A glutamate sits among leucine, alanine and isoleucine side chains on one helix of the target, a charge in an otherwise oily patch, with a strand and several loops nearby. The target is a type II secretion system protein GspG C-terminal domain-containing protein from Pseudoalteromonas luteoviolacea, and the binder is a 122-residue nanobody. All structures and binding effects described here are predicted by computation, and none is measured.

Target sequence: MITSLFGNQTDKDVSRVLKIAEALAIYHTKPSNNLADLNALKTLTELHPELLNTVPLDKWGSPFEYRYLTHSPLTFMIYSSGSIRQNNTFTFYLFREENNRFIMAKVES

Starting nanobody: QVQLVESGGGLVQAGGSLRLSCAASGRTSDIAAMAWFRRAPGKEREFVAAIFWESGSTYYTDSVKGRFTISRDHAKNTVSLQMNSLRPEDTAVYYCAALTSLGSRGALYYSWGQGTRVTVSA

Predicted starting complex, target first:
């Protein structure tokens, strides 16, 4: 399912997810940095605070989480753990590398 | 959408310095970060340095730390790369890149300049 990223004028979860994705995109530019080996966003903040200072929280106050999915094409997801606990809904943001860009799709179940 | 124009490349002796500049125009409000990459003859394009547009945080590849400084001028939408203590292995075409965030469209992508050549002679 592909969902529009249309939110109200201040969808803060989308903006926080994008901040994480921006950090991961820059991290990915060095060959020694392998997204498959990055097992948690907290690790990224510890190793490279210049890329991501803190793990952003979702709108329920829980940290977003990260999961690497595939190598070719490069895909990963960022997901809201608070959505599961507080709203019984799995919300995740799927990112796929396509040429010179990452395409994001928000998915709710 | 974002157009990038590099300048400042040239020929310099080892140990010398050069300053590269890159001016961004177009939809510059979408820029999340700006970066420099380089391509040496016979090699793939490699990352050099990045600066996050809002925070000013910088990130460097290991081989240039302490020698290169990336900086930004918000008012002019310009990123610069000060390159000191240049070595022959820094010889490359240097490309400016902008990481843009199209949050309303769900995309992050790089826009690329055409490159500026830096040659460091022994």
């Amino acid at each position: 399912m592909i969902t529009s990223l249309f939110g109200n004028q201040t969808d803060k979860d989308v903006s926080r997810v994008l901040k994480i994705a921006e950090a991961l995109a820059i991290y990915h530019t060095k060959p020694s940095n392998n997204l498959a080996d990055l097992n948690a966003l907290k690790t990224l903040t510890e190793l490279h605070p210049e890329l991501l200072n803190t793990v952003p929280l979702d709108k329920w106050g829980s940290p977003f989480e990260y999961r690497y999915l595939t190598h070719s094409p490069l895909t990963f997801m960022i997901y809201s753990s608070g959505s599961i606990r507080q709203n019984n809904t799995f919300t995740f943001y799927l990112f796929r590398e396509e040429n010179n860009r990452f395409i994001m799709a928000k998915v709710e179940s | 959408q974002v157009q990038l124009v590099e300048s400042g490349g040239g020929l310099v002796q080892a140990g010398g310095s050069l300053r590269l500049s890159c001016a961004a125009s177009g939809r510059t409000s979408d820029i999340a970060a700006m970066a420099w990459f380089r391509r040496a003859p016979g090699k793939e394009r490699e990352f050099v340095a990045a600066i996050f547009w809002e925070s000013g945080s910088t990130y460097y590849t290991d081989s240039v730390k302490g020698r290169f400084t990336i900086s930004r001028d918000h008012a002019k939408n310009t990123v610069s790369l000060q390159m000191n203590s240049l070595r022959p292995e820094d010889t490359a075409v240097y490309y400016c890149a902008a990481l843009t965030s199209l949050g309303s469209r769900g995309a992050l992508y790089y826009s690329w300049g055409q490159g500026t050549r830096v040659t460091v002679s022994a």

Residues are numbered sequentially along each chain, not by an antibody scheme. Each step mutates the running best, initially the starting nanobody, and is compared with it.

Q: Ser101, in the binder's CDR3 loop, only grazes target Leu18 and Glu22. How does Ser101Ile fare?

A: It ranks worse, so serine stays. The variant has no reliable modelled pose, but a purely hydrocarbon side chain may be a poor neighbour for the glutamate's charge.

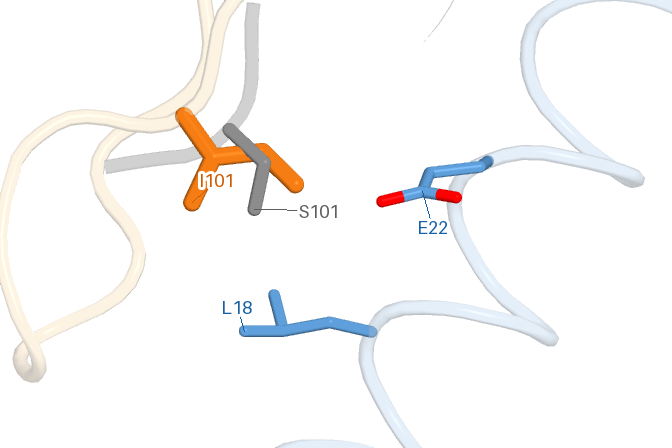
Ser101Ile overlaid on the earlier pose, with the old side chain gray, the new one orange, and target Leu18 and Glu22 blue. Each close-up shows one of several predicted models, with close polar atoms joined by dashes; the discussion ignores those that don't recur across predictions.

Q: Gly106 in CDR3 makes a backbone-to-backbone hydrogen bond with target Met104. What does Gly106Trp do?

A: The calculation disfavors it and cannot place the variant with confidence. Glycine's small size and freedom of rotation probably help the two backbones meet.

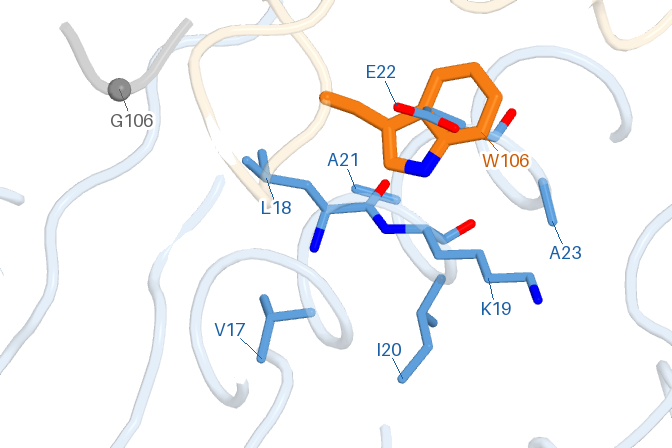
Gly106Trp laid onto the earlier pose, with target residues Val17 through Ala23.

Q: Phe52 in CDR2 rests against target Glu22, Ala23, Ile26 and Leu51. How does Phe52Leu compare?

A: It underperforms in silico, and its position on the target is uncertain. Leucine is also hydrophobic, but it may cover this patch less fully than a broad, flat ring.

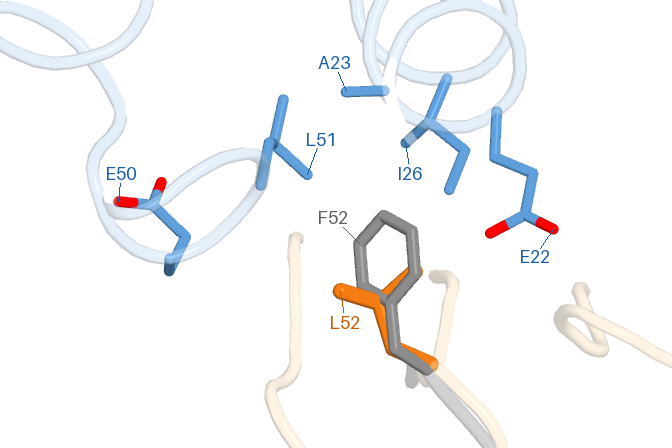
Phe52Leu with target Glu22, Ala23, Ile26 and Leu51.

Q: Tyr59 in CDR2 touches target Ile26, Lys30, His48, Glu50 and Leu51, and hydrogen-bonds to target Asn33. What follows from Tyr59Trp?

A: The variant comes out behind in the prediction, with no dependable pose. Tryptophan lacks the hydroxyl, and its larger ring may fit poorly among so many neighbours.

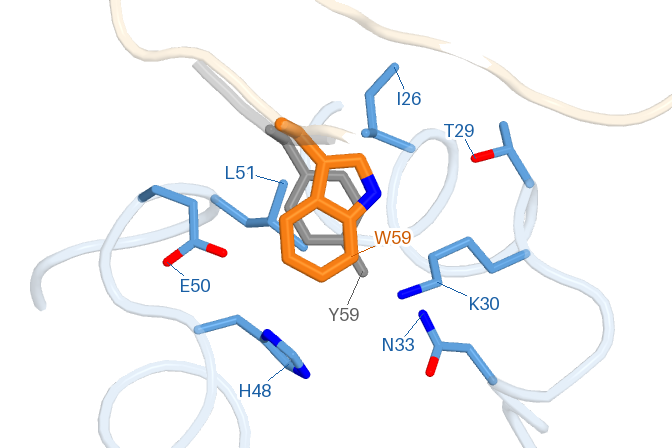
Tyr59Trp among target Ile26, Lys30, Asn33, His48, Glu50 and Leu51.

Q: Leu108 in CDR3 lies against target Ala21 and Glu22, while its backbone pairs with that of target Phe102. Where does Leu108Ile rank?

A: It ranks better and becomes the running best. Ile108 keeps the backbone bond and contacts target Leu18 and Ala21. Elsewhere, binder Ser101 now touches and hydrogen-bonds to target Glu22, while binder Tyr110 loses a hydrogen bond to target Asn100. Branching nearer the backbone may seat the loop more snugly on the helix.

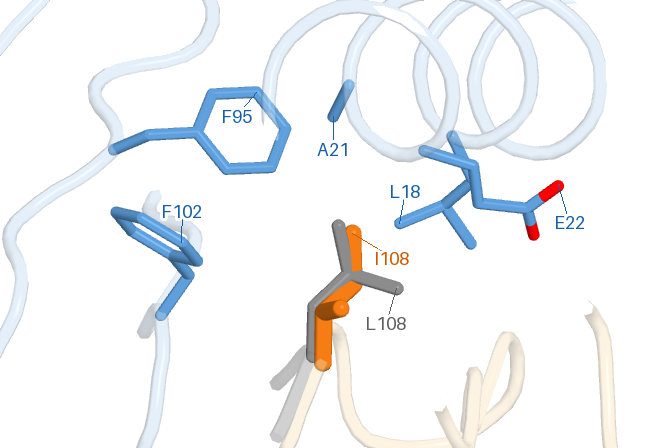
Leu108Ile with target Leu18, Ala21, Glu22 and Phe102.

Q: With binder Ser101 now touching and hydrogen-bonding to target Glu22, what is the effect of Ser101Asp?

A: It is strongly disfavored by the calculation. No trustworthy complex emerges, but the likely cause is that a hydrogen-bond donor gives way to a negative charge right beside another.

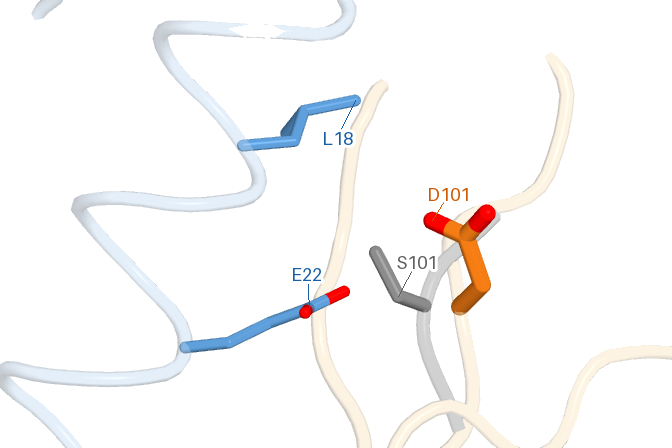
Ser101Asp beside target Leu18 and Glu22.

Q: Binder Gly106 still pairs with the backbone of target Met104. How does Gly106Pro turn out?

A: It ranks far worse, and the binding geometry is unresolved. Proline has no backbone NH to donate and restricts the chain's angles. Taken with the tryptophan result, this suggests that the position needs glycine's compactness and flexibility.

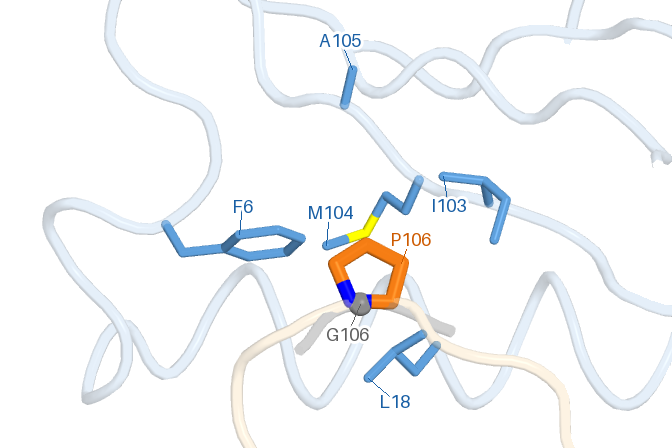
Gly106Pro superimposed on the earlier pose, with target Phe6, Leu18, Ile103 and Met104.

Q: Binder Ile108 contacts target Leu18 and Ala21 and bonds to the backbone of target Phe102. What happens with Ile108Lys?

A: The variant falls far behind in the prediction and has no convincing placement. Burying a charge against these nonpolar residues would probably be costly.

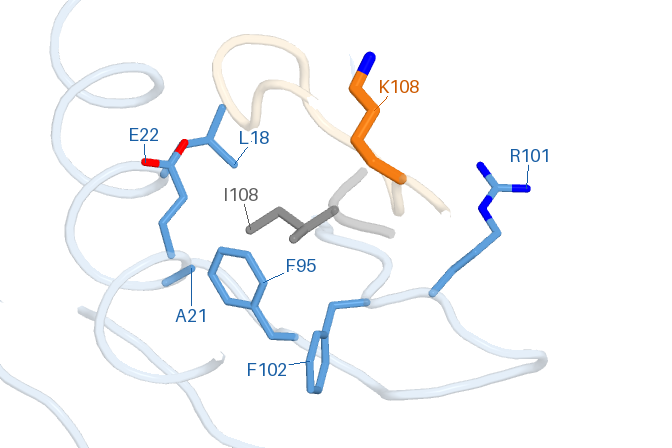
Ile108Lys set on the earlier pose, near target Leu18, Ala21, Phe95 and Phe102.

Q: Ser57 in CDR2 sits against target Glu50. How does the design respond to Ser57Tyr?

A: It underperforms by a wide margin in silico. There may be too little room for a ring beside this target loop, though no reliable structure is available to show it.

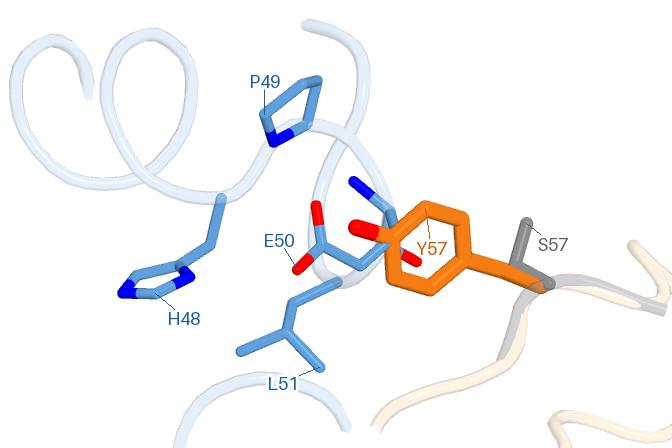
Ser57Tyr overlaid on the earlier pose, with target His48, Pro49, Glu50 and Leu51.

Q: Leu99 in CDR3 meets target Glu22, Ala25 and Ile26. What comes of Leu99Val?

A: The calculation heavily disfavors it and leaves the pose in doubt. Valine is a carbon shorter and may fail to reach the helix surface that leucine covers.

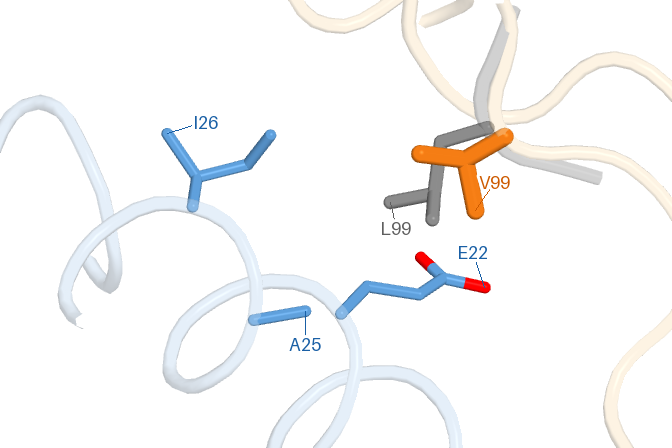
Leu99Val laid onto the earlier pose, facing target Glu22, Ala25 and Ile26.

Q: Binder Tyr59 spans target Ile26, Lys30, His48, Glu50 and Leu51 and bonds to target Asn33, while Tyr109 in CDR3 leans on target Arg101. How does Tyr59Met/Tyr109Trp fare?

A: The pair ranks far worse, with no settled pose. Losing the ring and hydroxyl at position 59 is a plausible cause, but this step cannot separate the two mutations.

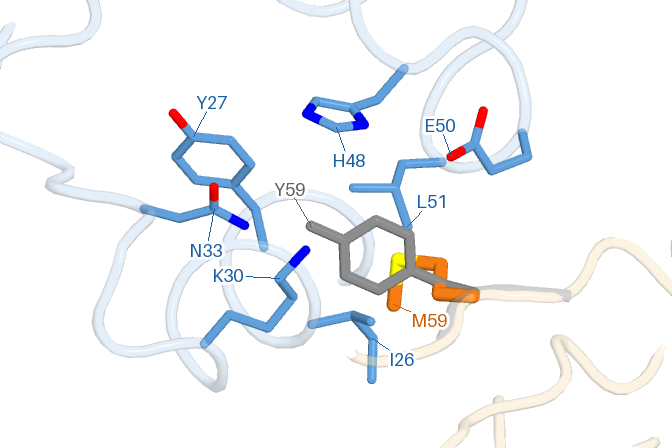
Tyr59Met placed on the earlier pose, with target Ile26, Lys30, Asn33, His48 and Leu51.

Q: Arg105 in CDR3 just brushes target Phe6. What does Arg105Trp bring?

A: It comes out far behind in the prediction and cannot be positioned reliably. The arginine's faint contact does not explain so large an effect.

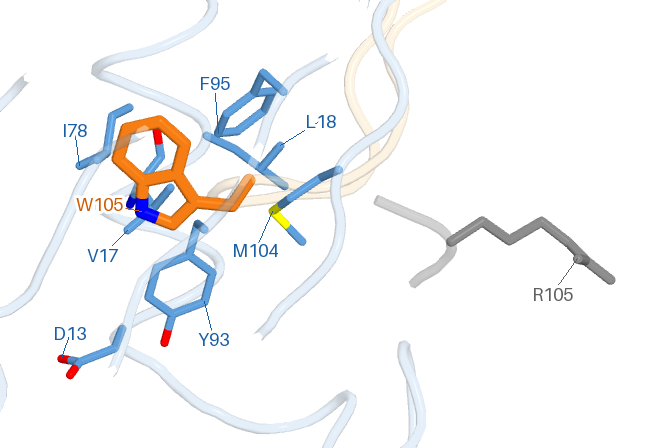
Arg105Trp superimposed on the earlier pose, with target Val17, Leu18, Tyr93, Phe95 and Met104.

Q: Gly103 in CDR3 makes only glancing contact with target Leu18. Where does Gly103Glu stand?

A: It outperforms the running best in silico and is carried forward. Glu103 hydrogen-bonds to target Ser15 and lies against both that serine and target Leu18. Its methylene groups seem to supply packing while the carboxylate reaches a polar partner.

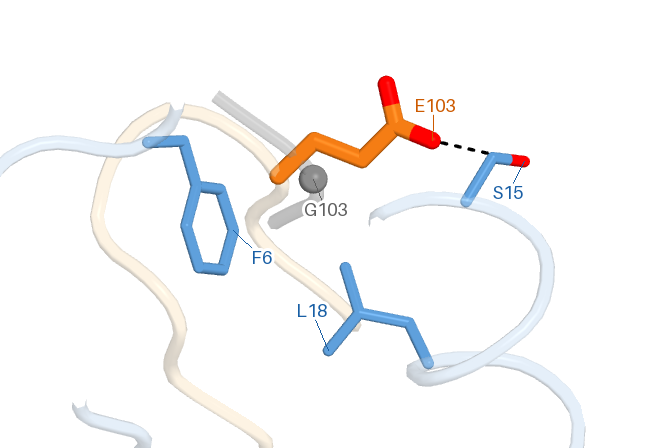
Gly103Glu with target Phe6, Ser15 and Leu18.

Q: Binder Ser101 retains its contact and hydrogen bond with target Glu22. How does Ser101Thr compare?

A: The calculation favors it, and it joins the running best. Thr101 keeps the hydrogen bond and rests on target Leu18. Since isoleucine and aspartate both rank below serine, the hydroxyl is probably what matters most, with threonine's methyl adding nonpolar contact.

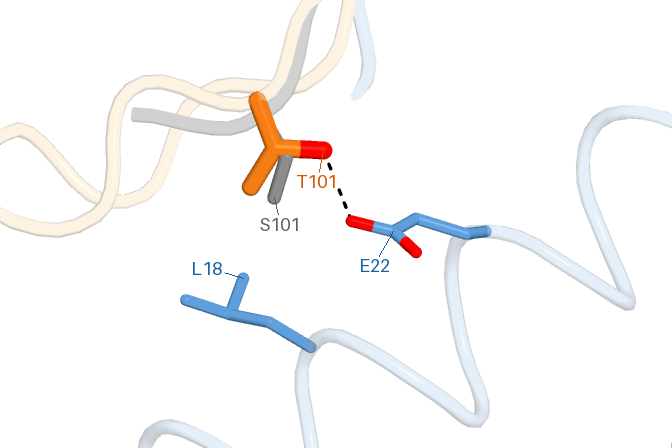
Ser101Thr next to target Leu18 and Glu22.

Q: Ala32 in CDR1 touches target Glu22. What is the result of Ala32Val?

A: It ranks far worse and yields no credible pose. The extra methyl groups may crowd the glutamate or the binder's own neighbouring loops.

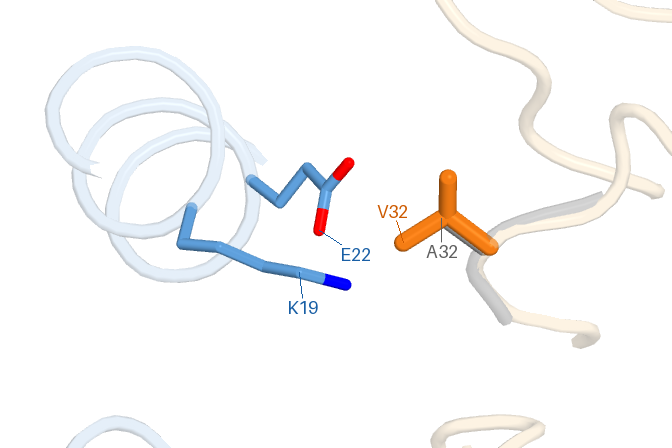
Ala32Val overlaid on the earlier pose, near target Lys19 and Glu22.

Q: Binder Ile108 now contacts target Leu18, Ala21 and Glu22 and still pairs with the backbone of target Phe102. What does Ile108Phe do?

A: It greatly underperforms in silico. Phe108 keeps the backbone bond and adds packing against target Ala25, Phe95 and Phe102, but leaves target Leu18. Binder Ala32 loses target Glu22, and binder Tyr110 trades its contact with target Thr29 for a backbone bond to target Asn100. The ring appears to shift the surrounding interface, so extra contacts at one position need not mean a better design.

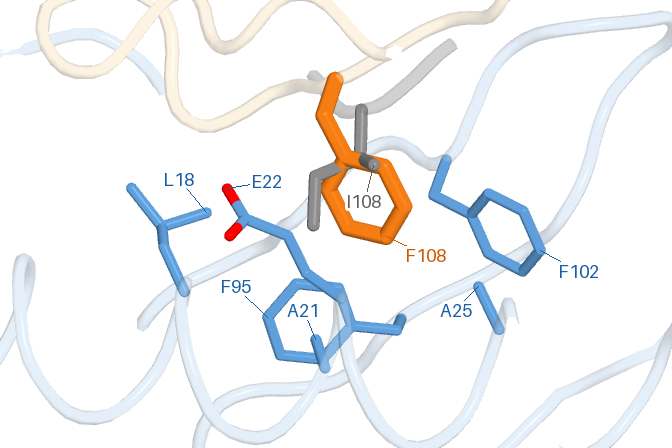
Ile108Phe among target Leu18, Ala21, Glu22, Ala25, Phe95 and Phe102.

Q: Binder Tyr109 lies against target Arg101. How does Tyr109Ile turn out?

A: It is sharply disfavored by the calculation, and the arrangement of the complex is unclear. Tyrosine's flat face may suit the arginine, perhaps through a cation–π interaction that isoleucine cannot offer.

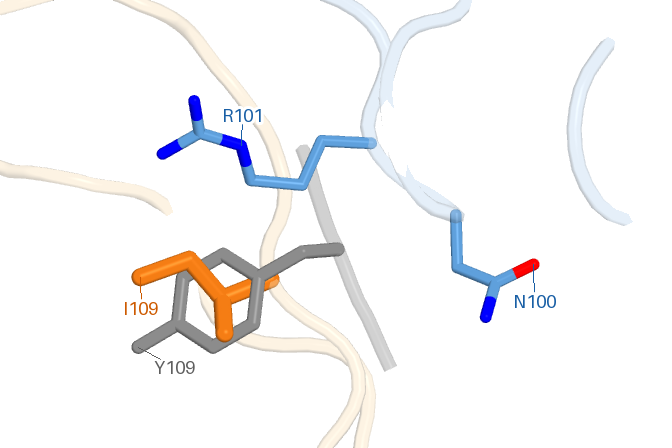
Tyr109Ile set on the earlier pose, beside target Asn100 and Arg101.

Q: Binder Glu103 touches target Ser15 and Leu18 and hydrogen-bonds to the serine. What follows from Glu103Asp?

A: The prediction puts it far behind, without a dependable pose. The charge is unchanged, so length is the likely issue: aspartate may fall short of the serine and hold its charge too near the leucine.

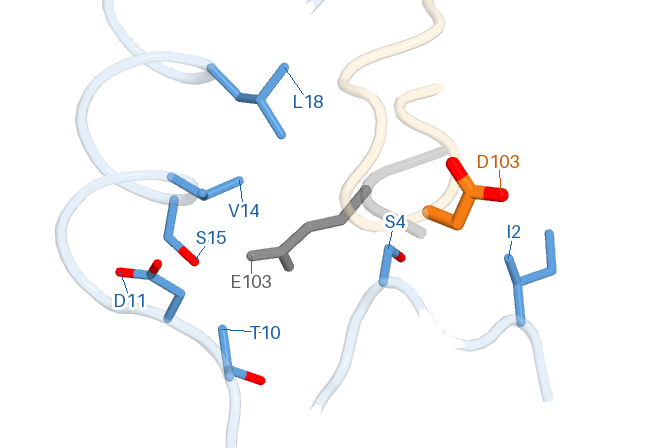
Glu103Asp laid onto the earlier pose, with target Asp11, Val14, Ser15 and Leu18.

Q: In CDR3, Thr100 has no consistent contact with the target, and Tyr110 touches target Thr29. How does Thr100Ile/Tyr110Trp fare?

A: The pair ranks far better, and both mutations are kept. Trp110 covers target Ile26 as well as Thr29, while Ile100 still has no lasting target contact. Binder Ser57 switches from packing against target Glu50 to hydrogen-bonding with its backbone, and binder Asp62 loses its salt bridge to target Lys30. The larger ring may improve packing, and isoleucine may steady the loop, but neither can be credited alone.

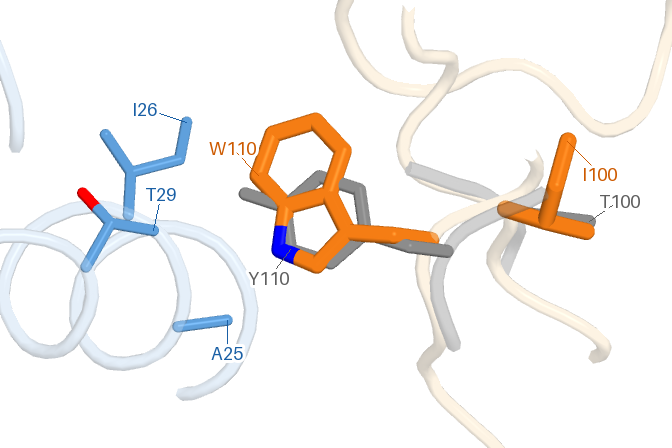
Thr100Ile/Tyr110Trp with target Ala25, Ile26 and Thr29.

The best design of the series carries Thr100Ile/Ser101Thr/Gly103Glu/Leu108Ile/Tyr110Trp. It comes out far ahead of the start in the prediction, and its interface is modelled with confidence.

Final nanobody: QVQLVESGGGLVQAGGSLRLSCAASGRTSDIAAMAWFRRAPGKEREFVAAIFWESGSTYYTDSVKGRFTISRDHAKNTVSLQMNSLRPEDTAVYYCAALITLESRGAIYWSWGQGTRVTVSA

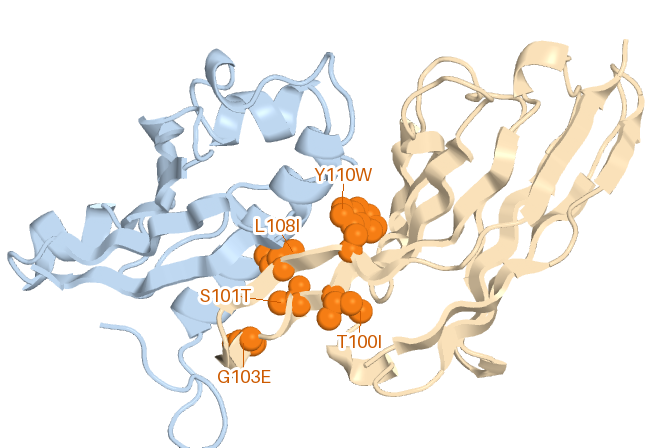
The whole final complex, with the target pale blue, the binder pale orange, and side chains that differ from the start as orange spheres.

Against this target, the predictions favor a CDR3 that fits along the helix while pairing its backbone with the nearby strand. Binder Gly106 and Ile108 make those backbone bonds, to target Met104 and Phe102. Position 106 does best as glycine, and position 108 as a medium-sized aliphatic residue, with isoleucine ahead of leucine. Along the helix, the calculations prefer leucine at binder position 99, a small hydroxyl-bearing side chain at 101 for target Glu22, and glutamate's reach at 103 for target Ser15. Binder Thr101, Glu103 and Ile108 all converge on target Leu18.

Aromatic side chains carry much of the remaining modelled interface. Binder Phe52 and Tyr59 cover target Ile26 and Leu51, binder Tyr109 meets target Arg101, and binder Trp110, favored together with Ile100, lies over target Ile26 and Thr29. The nanobody's framework residues Phe37 and Phe47 also touch that threonine, though neither is varied here.

In the binder, the predictions argue against added bulk at 32, 57 and 106, proline at 106, tryptophan at 59 or 105, and smaller substitutes for Phe52, Leu99, Glu103 or Tyr109. They also disfavor aspartate or isoleucine at 101, and lysine or phenylalanine at 108.